# Substitutions in an antibody Fv against a DUF7455 protein

The starting design is an antibody Fv modelled against a DUF7455 domain-containing protein from Jatrophihabitans sp. All structures and binding outcomes here come from computation, not measurement.

Target: MSTHARQRNSFALTAADRCDRCSARAVVVTVMRSGGSLLWCAHHYGLNEAALRDGAAVVMRDERPTR

Starting design: VH: EVQLVQSGAEVKKPGSSVKVSCKASGYTDTDSLISWVRQAPGQGLEWMGEIDLSYGTTYYAQKFQGRVTITADESTSTAYMELSSLRSEDTAVYYCARSPETRGGLFDYWGQGTLVTVSS VL: NFMLTQPHSVSESPGKTVTISCTRSSGDIGGAYVQWYQQRPGSAPTTVIYRDDERPSGVPDRFSGSIDSSSNSASLTISGLKTEDEADYYCQSYDAISPEFVFGGGTKLTVL

The two are predicted to dock like this:
């Protein structure tokens, strides 16, 4: 469970929003059990998706390209 | 204060493996990543890979894929990097470095470094 | 993959100002944060600038960072140079395509 997650008032993503792991453009927002949110690029979200689900994180925004 | 203390210097033969440890102490927050970064004598810094301590997930730089394994033991607050099939070009100081989960790829604390010498 | 290119060495006199460049070879320098590390001989790197232009606690305000989109580069500026600033300096960013963290080649700063 992350204790560093930031509080967010909006889940909309802009070009200024960056992945918390690496600072590349964020395309996913999750709300953690603590109530804070984390921002993810496609790579770091994909890498941790299963663990996030197991930890009861909720995806609030997903702007990854669809096929 | 966070401190990262690494295992001691090693002398290895070509073809062998090395495993370097990185123990965190003074730690007040476990939501971090540990990266491994090496530096050959007189050369620059080279990122090798990372482990996310919250989730246990790893990712390795393409150059080291297949030769590097990064692990962590939460019970001892220790991360490990193992590099196999050693060559003389692998002679370097190996650093562990911490990245807080929300600092956008900053390495804010570094271990003291571990010299690995690969020679016949 | 992109490279971060730094001058191999720079030198300047005590009290003067030096700027160390870090040029990204492809893609926008603004695509990820740039960090700057100082490394003294025999020591691990330490952070002097993160998130392009922020200083960690304890780093003097004579260290500053900036981004220049037109030259696709980051810069570390050190004013009021002191002999203790003599060190190697590395920029670092992130390649989202590989994906991998990338360090510049390093710059040796000599204070004469």
């Amino acid at each position: 469970m992350s204790t560093h997650a930031r509080q967010r008032n909006s889940f909309a993503l802009t070009a200024a929003d960056r992945c918390d792991r690496c600072s590349a453009r964020a395309v996913v927002v999750t709300v953690m059990r603590s109530g804070g949110s984390l921002l993810w690029c496609a790579h770091h979200y994909g890498l941790n998706e299963a663990a996030l689900r197991d930890g009861a994180a909720v995806v609030m925004r997903d702007e990854r390209p669809t096929r | 204060e966070v401190q990262l203390v690494q295992s001691g210097a090693e002398v290895k033969k070509p073809g062998s493996s090395v495993k370097v440890s990185c123990k965190a102490s003074g730690y007040t927050d476990t939501d971090s990543l540990i990266s491994w970064v090496r530096q050959a004598p007189g050369q620059g810094l080279e990122w090798m890979g990372e482990i996310d301590l919250s989730y246990g997930t790893t990712y390795y730089a393409q150059k080291f894929q297949g030769r590097v394994t990064i692990t962590a033991d939460e019970s001892t607050s220790t991360a490990y990097m193992e590099l196999s099939s050693l060559r003389s070009e692998d002679t370097a100081v190996y650093y562990c470095a911490r990245s807080p989960e929300t600092r956008g790829g900053l390495f804010d604390y570094w271990g003291q470094g571990t010299l690995v010498t690969v020679s016949s | 993959n992109f490279m971060l290119t730094q001058p191999h060495s720079v030198s300047e006199s005590p009290g003067k100002t030096v700027t160390i460049s870090c040029t990204r070879s492809s893609g926008d320098i603004g695509g990820a944060y740039v960090q700057w590390y100082q490394q003294r001989p025999g020591s691990a790197p330490t952070t002097v600038i993160y998130r392009d232009d922020e200083r960690p606690s304890g780093v003097p305000d004579r260290f500053s960072g900036s981004i220049d989109s037109s030259s696709n580069s980051a810069s570390l500026t050190i004013s009021g140079l002191k002999t203790e600033d003599e060190a190697d300096y590395y920029c670092q960013s992130y390649d989202a395509i590989s994906p991998e963290f990338v360090f510049g080649g390093g710059t040796k700063l000599t204070v004469l």

Binder residues are labelled HC (heavy chain) or LC (light chain) and numbered sequentially along each chain.

The Fv sits over the target's Arg18 to Ala24 loop. HC Asp52 and HC Glu101 form salt bridges with target Arg21, the CDR-H3 backbone hydrogen-bonds to Asp20 and Arg21, and CDR-L1 meets Arg18 and Ser23. CDR-H2 lies along the target's helical stretch from His43 to Leu52, while CDR-H1 reaches its N-terminus.

Each round tests a substitution against the baseline, the best design so far.

## Round 1: HC Tyr55His

HC Tyr55, in CDR-H2, rests against the target's helical residues Asn48, Ala51 and Leu52. Tyr55His leaves the Fv a far weaker predicted binder. The histidine cannot be placed reliably, but a smaller, more polar ring plausibly suits this largely nonpolar patch poorly. The baseline stays.

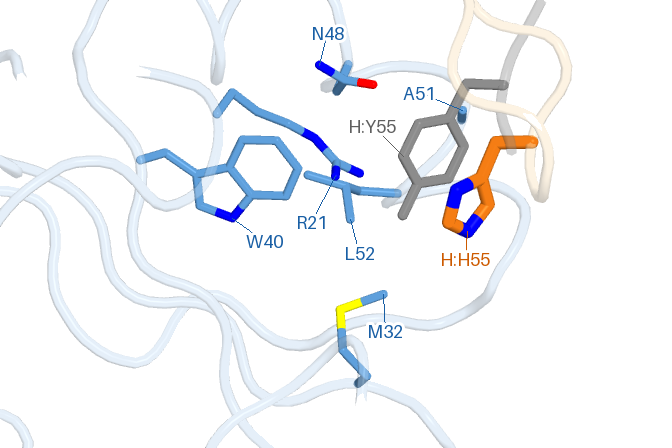
HC Tyr55His, with the old side chain gray, the new one orange, and target residues including Asn48, Ala51 and Leu52 blue. Here and below, any dashes link polar atoms that lie close in one sampled model; the text counts only contacts that most of the models share.

## Round 2: HC Tyr55Ser

Serine at the same position removes the ring that lies on the helix. The Tyr55Ser variant is predicted to bind far worse and is set aside. Its pose is uncertain, though a short polar side chain probably cannot cover target Ala51 and Leu52.

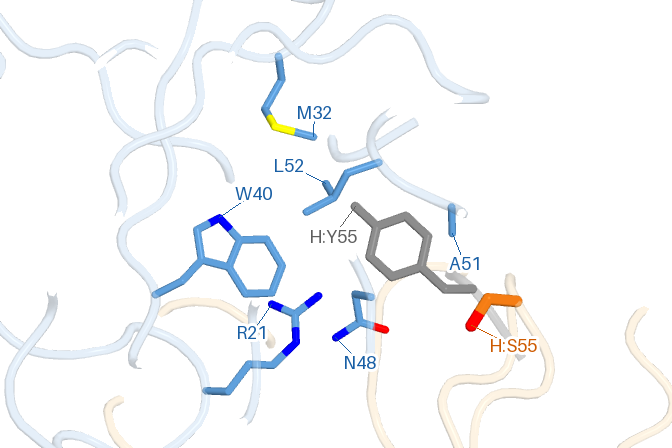
HC Tyr55Ser laid onto the baseline pose, near target Asn48, Ala51 and Leu52.

## Round 3: HC Gly105Lys

HC Gly105, in CDR-H3, hydrogen-bonds backbone to backbone with target Arg21. With Gly105Lys, the Fv is expected to hold the target far less firmly, so glycine stays. No dependable pose emerges. Such a close backbone approach may leave no room for a long side chain.

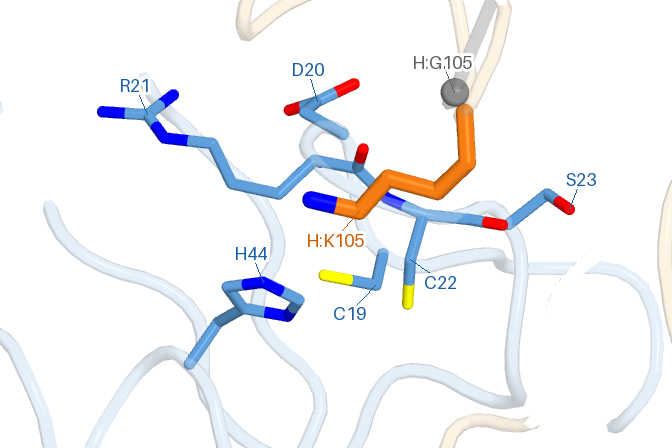
HC Gly105Lys laid onto the baseline pose, near target Asp20, Arg21 and Cys22.

## Round 4: LC Ala32Gln

Glutamine replaces LC Ala32, a CDR-L1 residue that only grazes target Arg18, Cys22 and Ser23. The computed verdict is strongly destabilizing for binding, and the baseline stands. The new contacts are unresolved. Alanine may help its loop settle against the target despite touching so little itself.

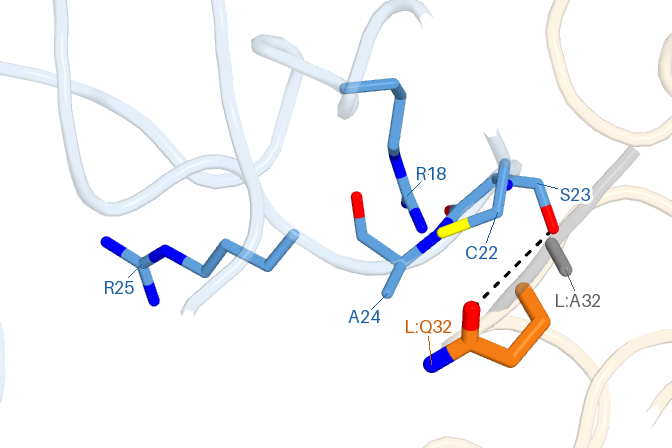
LC Ala32Gln beside target Arg18, Cys22 and Ser23.

## Round 5: LC Ala32Ile

Isoleucine puts a branched, nonpolar side chain at the same lightly touching position. Ala32Ile leaves the Fv a much weaker binder in the prediction and is dropped. It too lacks a reliable pose. Since polar and nonpolar replacements both lose, shape seems a likelier cause than polarity.

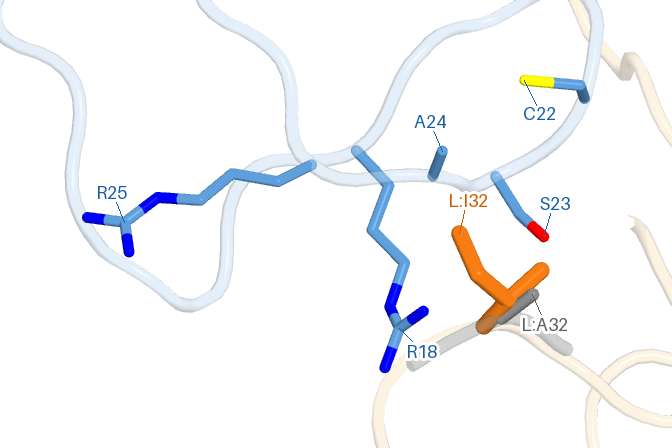
LC Ala32Ile laid onto the baseline pose, near target Arg18, Ser23 and Ala24.

## Round 6: HC Glu50Tyr

HC Glu50, in CDR-H2, hydrogen-bonds to target His44. The Glu50Tyr variant is computed to bind far worse, so glutamate remains. The model cannot position the variant with confidence. A bulky ring could both disrupt the hydrogen bond and crowd its neighbours.

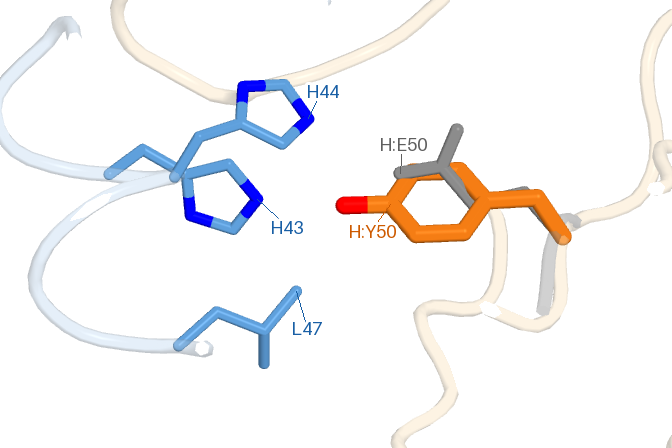
HC Glu50Tyr laid onto the baseline pose, near target His43, His44 and Leu47.

## Round 7: HC Tyr55Phe

This substitution removes only the hydroxyl from the ring lying on target Asn48, Ala51 and Leu52. With Tyr55Phe, the Fv is predicted to hold the target more firmly, and it becomes the baseline.

Phenylalanine keeps those contacts and also reaches target Trp40. Read alongside histidine and serine, this suggests that the patch prefers a full-sized hydrophobic ring, with no polar group that must shed water on binding.

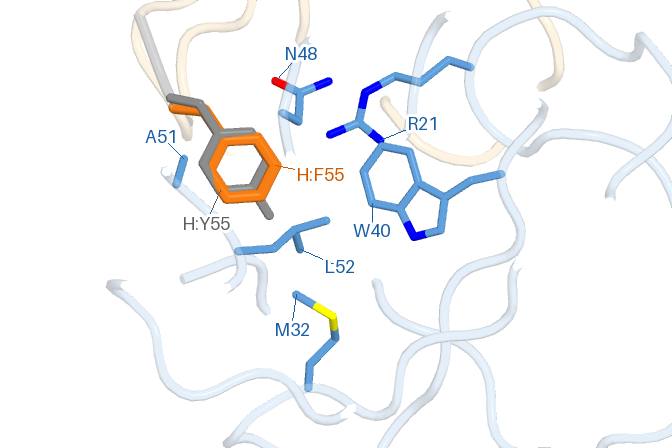
HC Tyr55Phe among target Trp40, Asn48, Ala51 and Leu52.

## Round 8: HC Gly105Arg

Arginine replaces the glycine whose backbone pairs with target Arg21. The predicted effect is strongly destabilizing for binding, and the baseline is unchanged. As with lysine, there is no trustworthy pose. Both residues are long and positive, so crowding, repulsion from target Arg21, or both could be responsible.

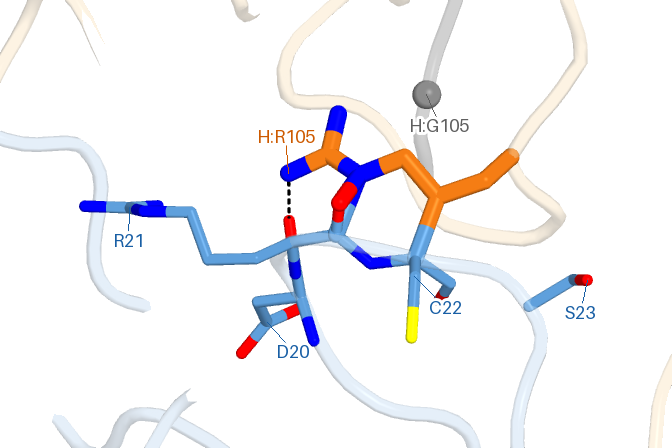
HC Gly105Arg beside target Asp20 through Ser23.

## Round 9: LC Ala32Tyr

Tyrosine replaces the alanine that skims target Arg18, Cys22 and Ser23. Ala32Tyr leaves the Fv a weaker predicted binder and is not kept.

The ring settles against target Ala24, and HC Tyr59 gains contact with target Leu47. These additions do not explain the loss. All the larger residues tried here fare worse than alanine, perhaps because they disturb how CDR-L1 sits.

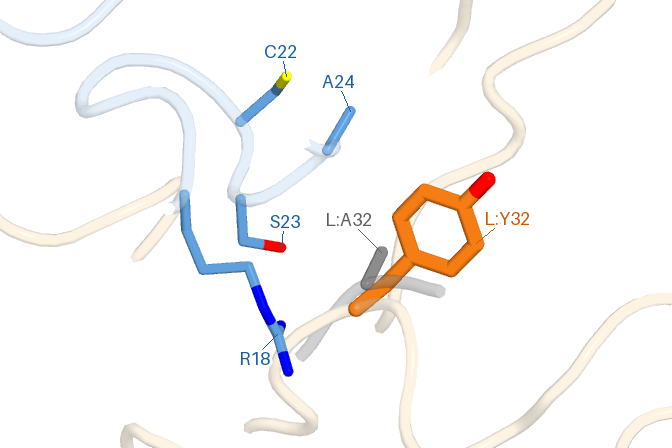
LC Ala32Tyr beside target Arg18, Ser23 and Ala24.

## Round 10: HC Thr102Ser

HC Thr102, in CDR-H3, leans on target Asp20, and serine retains its hydroxyl but lacks its methyl group. The Thr102Ser variant is expected to bind worse, so threonine stays. Serine's placement is uncertain. The methyl may supply packing or help restrict the loop's shape.

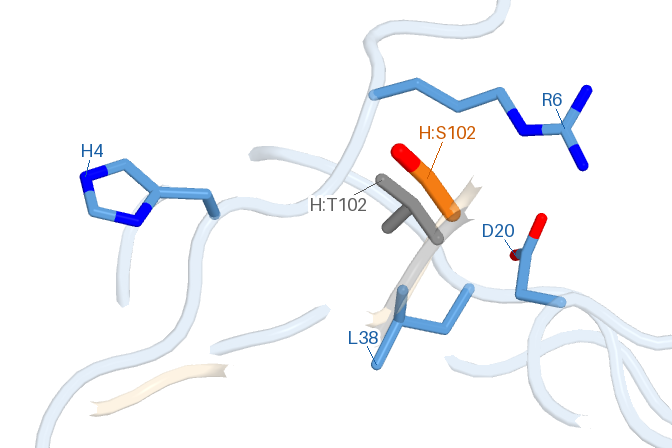
HC Thr102Ser near target His4, Arg6 and Asp20.

## Round 11: HC Tyr27His

HC Tyr27, in CDR-H1, makes no lasting contact with the target. With Tyr27His, the modelled Fv holds the target about as firmly, and the baseline stays. Histidine makes no persistent contact either, which probably explains why an exchange so costly at HC position 55 is tolerated here.

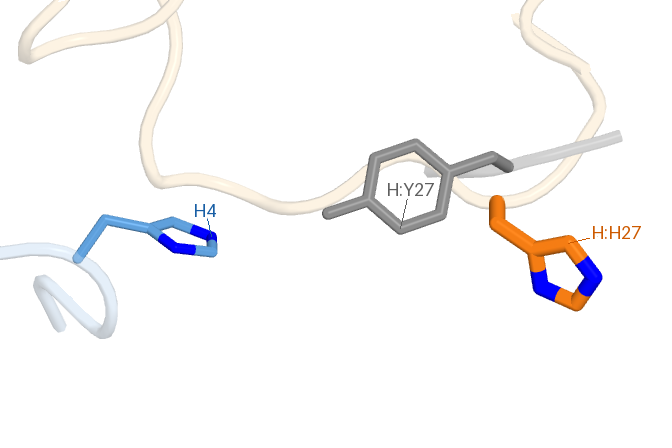
HC Tyr27His with target His4.

## Round 12: LC Tyr33Phe

Phenylalanine replaces LC Tyr33 of CDR-L1, which lies against target Arg18 and Ser23 and has a backbone hydrogen bond with Ser23. The change is computed to be destabilizing for binding and is dropped.

Phenylalanine preserves all these contacts, so they do not account for the result. The hydroxyl may simply suit these polar surroundings better than it suits the patch under HC position 55.

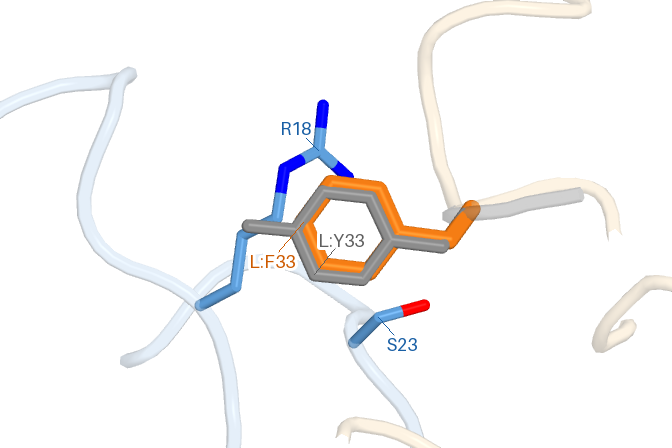
LC Tyr33Phe beside target Arg18 and Ser23.

## Round 13: HC Glu101Val

HC Glu101, in CDR-H3, engages target Arg21 through a salt bridge and a backbone hydrogen bond. Glu101Val leaves the Fv a stronger predicted binder and joins HC Tyr55Phe in the baseline.

Valine keeps the backbone bond and trades the salt bridge for packing against the arginine. Burying a charge costs hydration, and HC Asp52 already offers target Arg21 an acidic partner, so a compact nonpolar neighbour may be worth more than another acid.

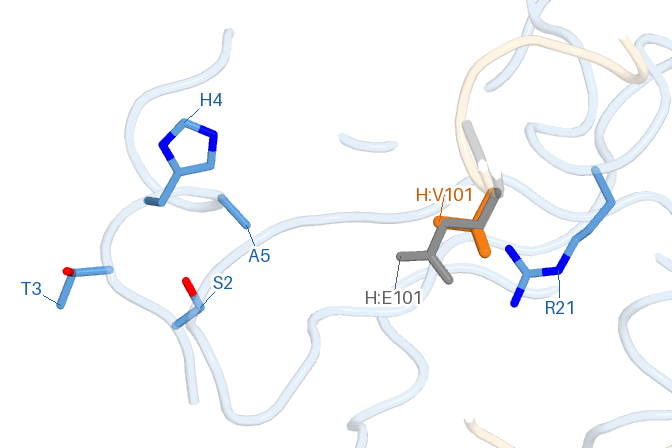
HC Glu101Val near target Ser2, His4 and Arg21.

## Round 14: HC Arg103Gly

HC Arg103, also in CDR-H3, only brushes target Asp20. The Arg103Gly variant is predicted to bind better and is carried forward as the baseline.

The glycine forms a backbone-to-backbone hydrogen bond with target Asp20, and HC Gly104 gains a backbone bond to target Ser23, although HC Thr57 loses its packing against target Asn48. Glycine allows backbone angles that other residues disfavor, which probably lets the two loops fit more closely.

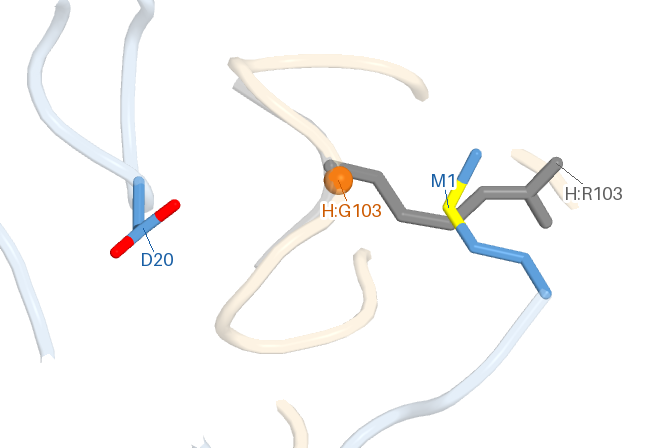
HC Arg103Gly with target Met1 and Asp20.

## Round 15: HC Gly104Glu

Glutamate replaces the neighbouring HC Gly104, whose backbone bonds to target Asp20 and Ser23. The computed verdict is roughly neutral for binding, so the baseline stands.

The bond to Asp20 survives, while the one to Ser23 gives way to packing against both residues. HC Thr102 also gains packing and a backbone bond with target Arg6. However, the new carboxylate sits near that of target Asp20, and repulsion may cancel the gains.

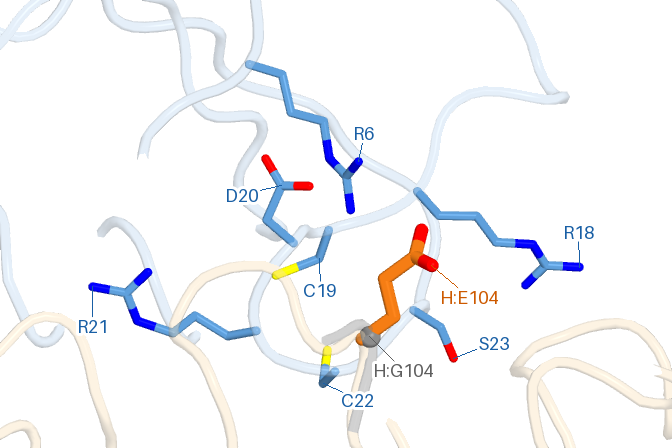
HC Gly104Glu near target Arg6, Asp20 and Ser23.

## Round 16: HC Tyr59Phe

HC Tyr59, in CDR-H2, covers target His43 and Leu47. With Tyr59Phe, the Fv is expected to hold the target about as firmly, and tyrosine is retained. Phenylalanine covers the same residues, while HC Asp31 loses its packing against target Thr3. The hydroxyl appears to matter little here.

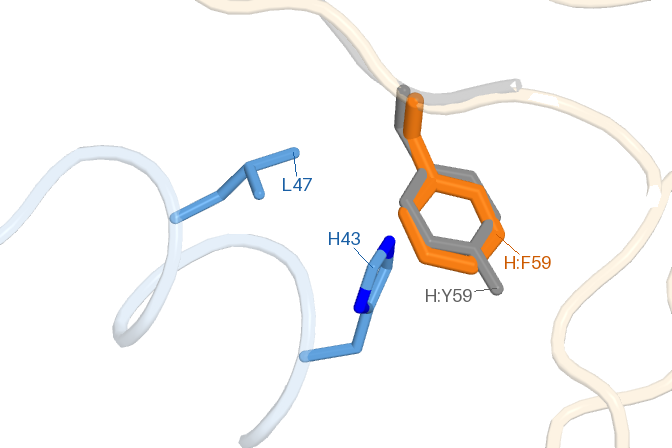
HC Tyr59Phe beside target His43 and Leu47.

## The final design

The best design combines HC Tyr55Phe, HC Glu101Val and HC Arg103Gly. It is predicted to bind far better than the start, with moderate confidence in the modelled interface. In this model, HC Phe55 touches target Asn48, Ala51, Leu52 and Ala56, so the earlier Trp40 contact may not be essential.

Final design: VH: EVQLVQSGAEVKKPGSSVKVSCKASGYTDTDSLISWVRQAPGQGLEWMGEIDLSFGTTYYAQKFQGRVTITADESTSTAYMELSSLRSEDTAVYYCARSPVTGGGLFDYWGQGTLVTVSS VL: NFMLTQPHSVSESPGKTVTISCTRSSGDIGGAYVQWYQQRPGSAPTTVIYRDDERPSGVPDRFSGSIDSSSNSASLTISGLKTEDEADYYCQSYDAISPEFVFGGGTKLTVL

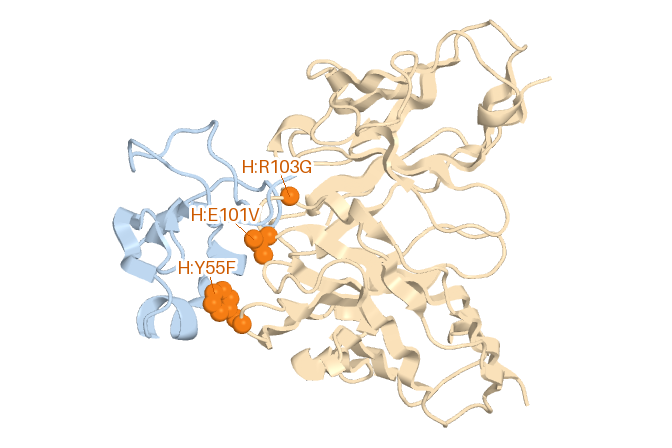
The whole final complex, with the target pale blue, the binder pale orange and the side chains that differ from the start as orange spheres.

## What this target wants from a binder

The predictions favor a close backbone fit to the target's Arg18 to Ala24 loop. In CDR-H3, that means glycine at HC positions 103 and 105 and threonine over serine at 102, while 104 accepts glycine or glutamate. Target Arg21 is best served by a salt bridge from HC Asp52 and nonpolar packing from HC Val101. Along the same loop, the favored design keeps a small LC Ala32 and the hydroxyl of LC Tyr33, with LC Tyr94 and LC Phe101 against target Cys22.

On the target's helical face, the predictions favor a hydrophobic ring at HC position 55, glutamate at HC position 50 to bond with target His44, and either tyrosine or phenylalanine at HC position 59.

They disfavor smaller polar residues at HC position 55, tyrosine at HC position 50, long positive side chains at HC positions 103 and 105, and added bulk at LC position 32.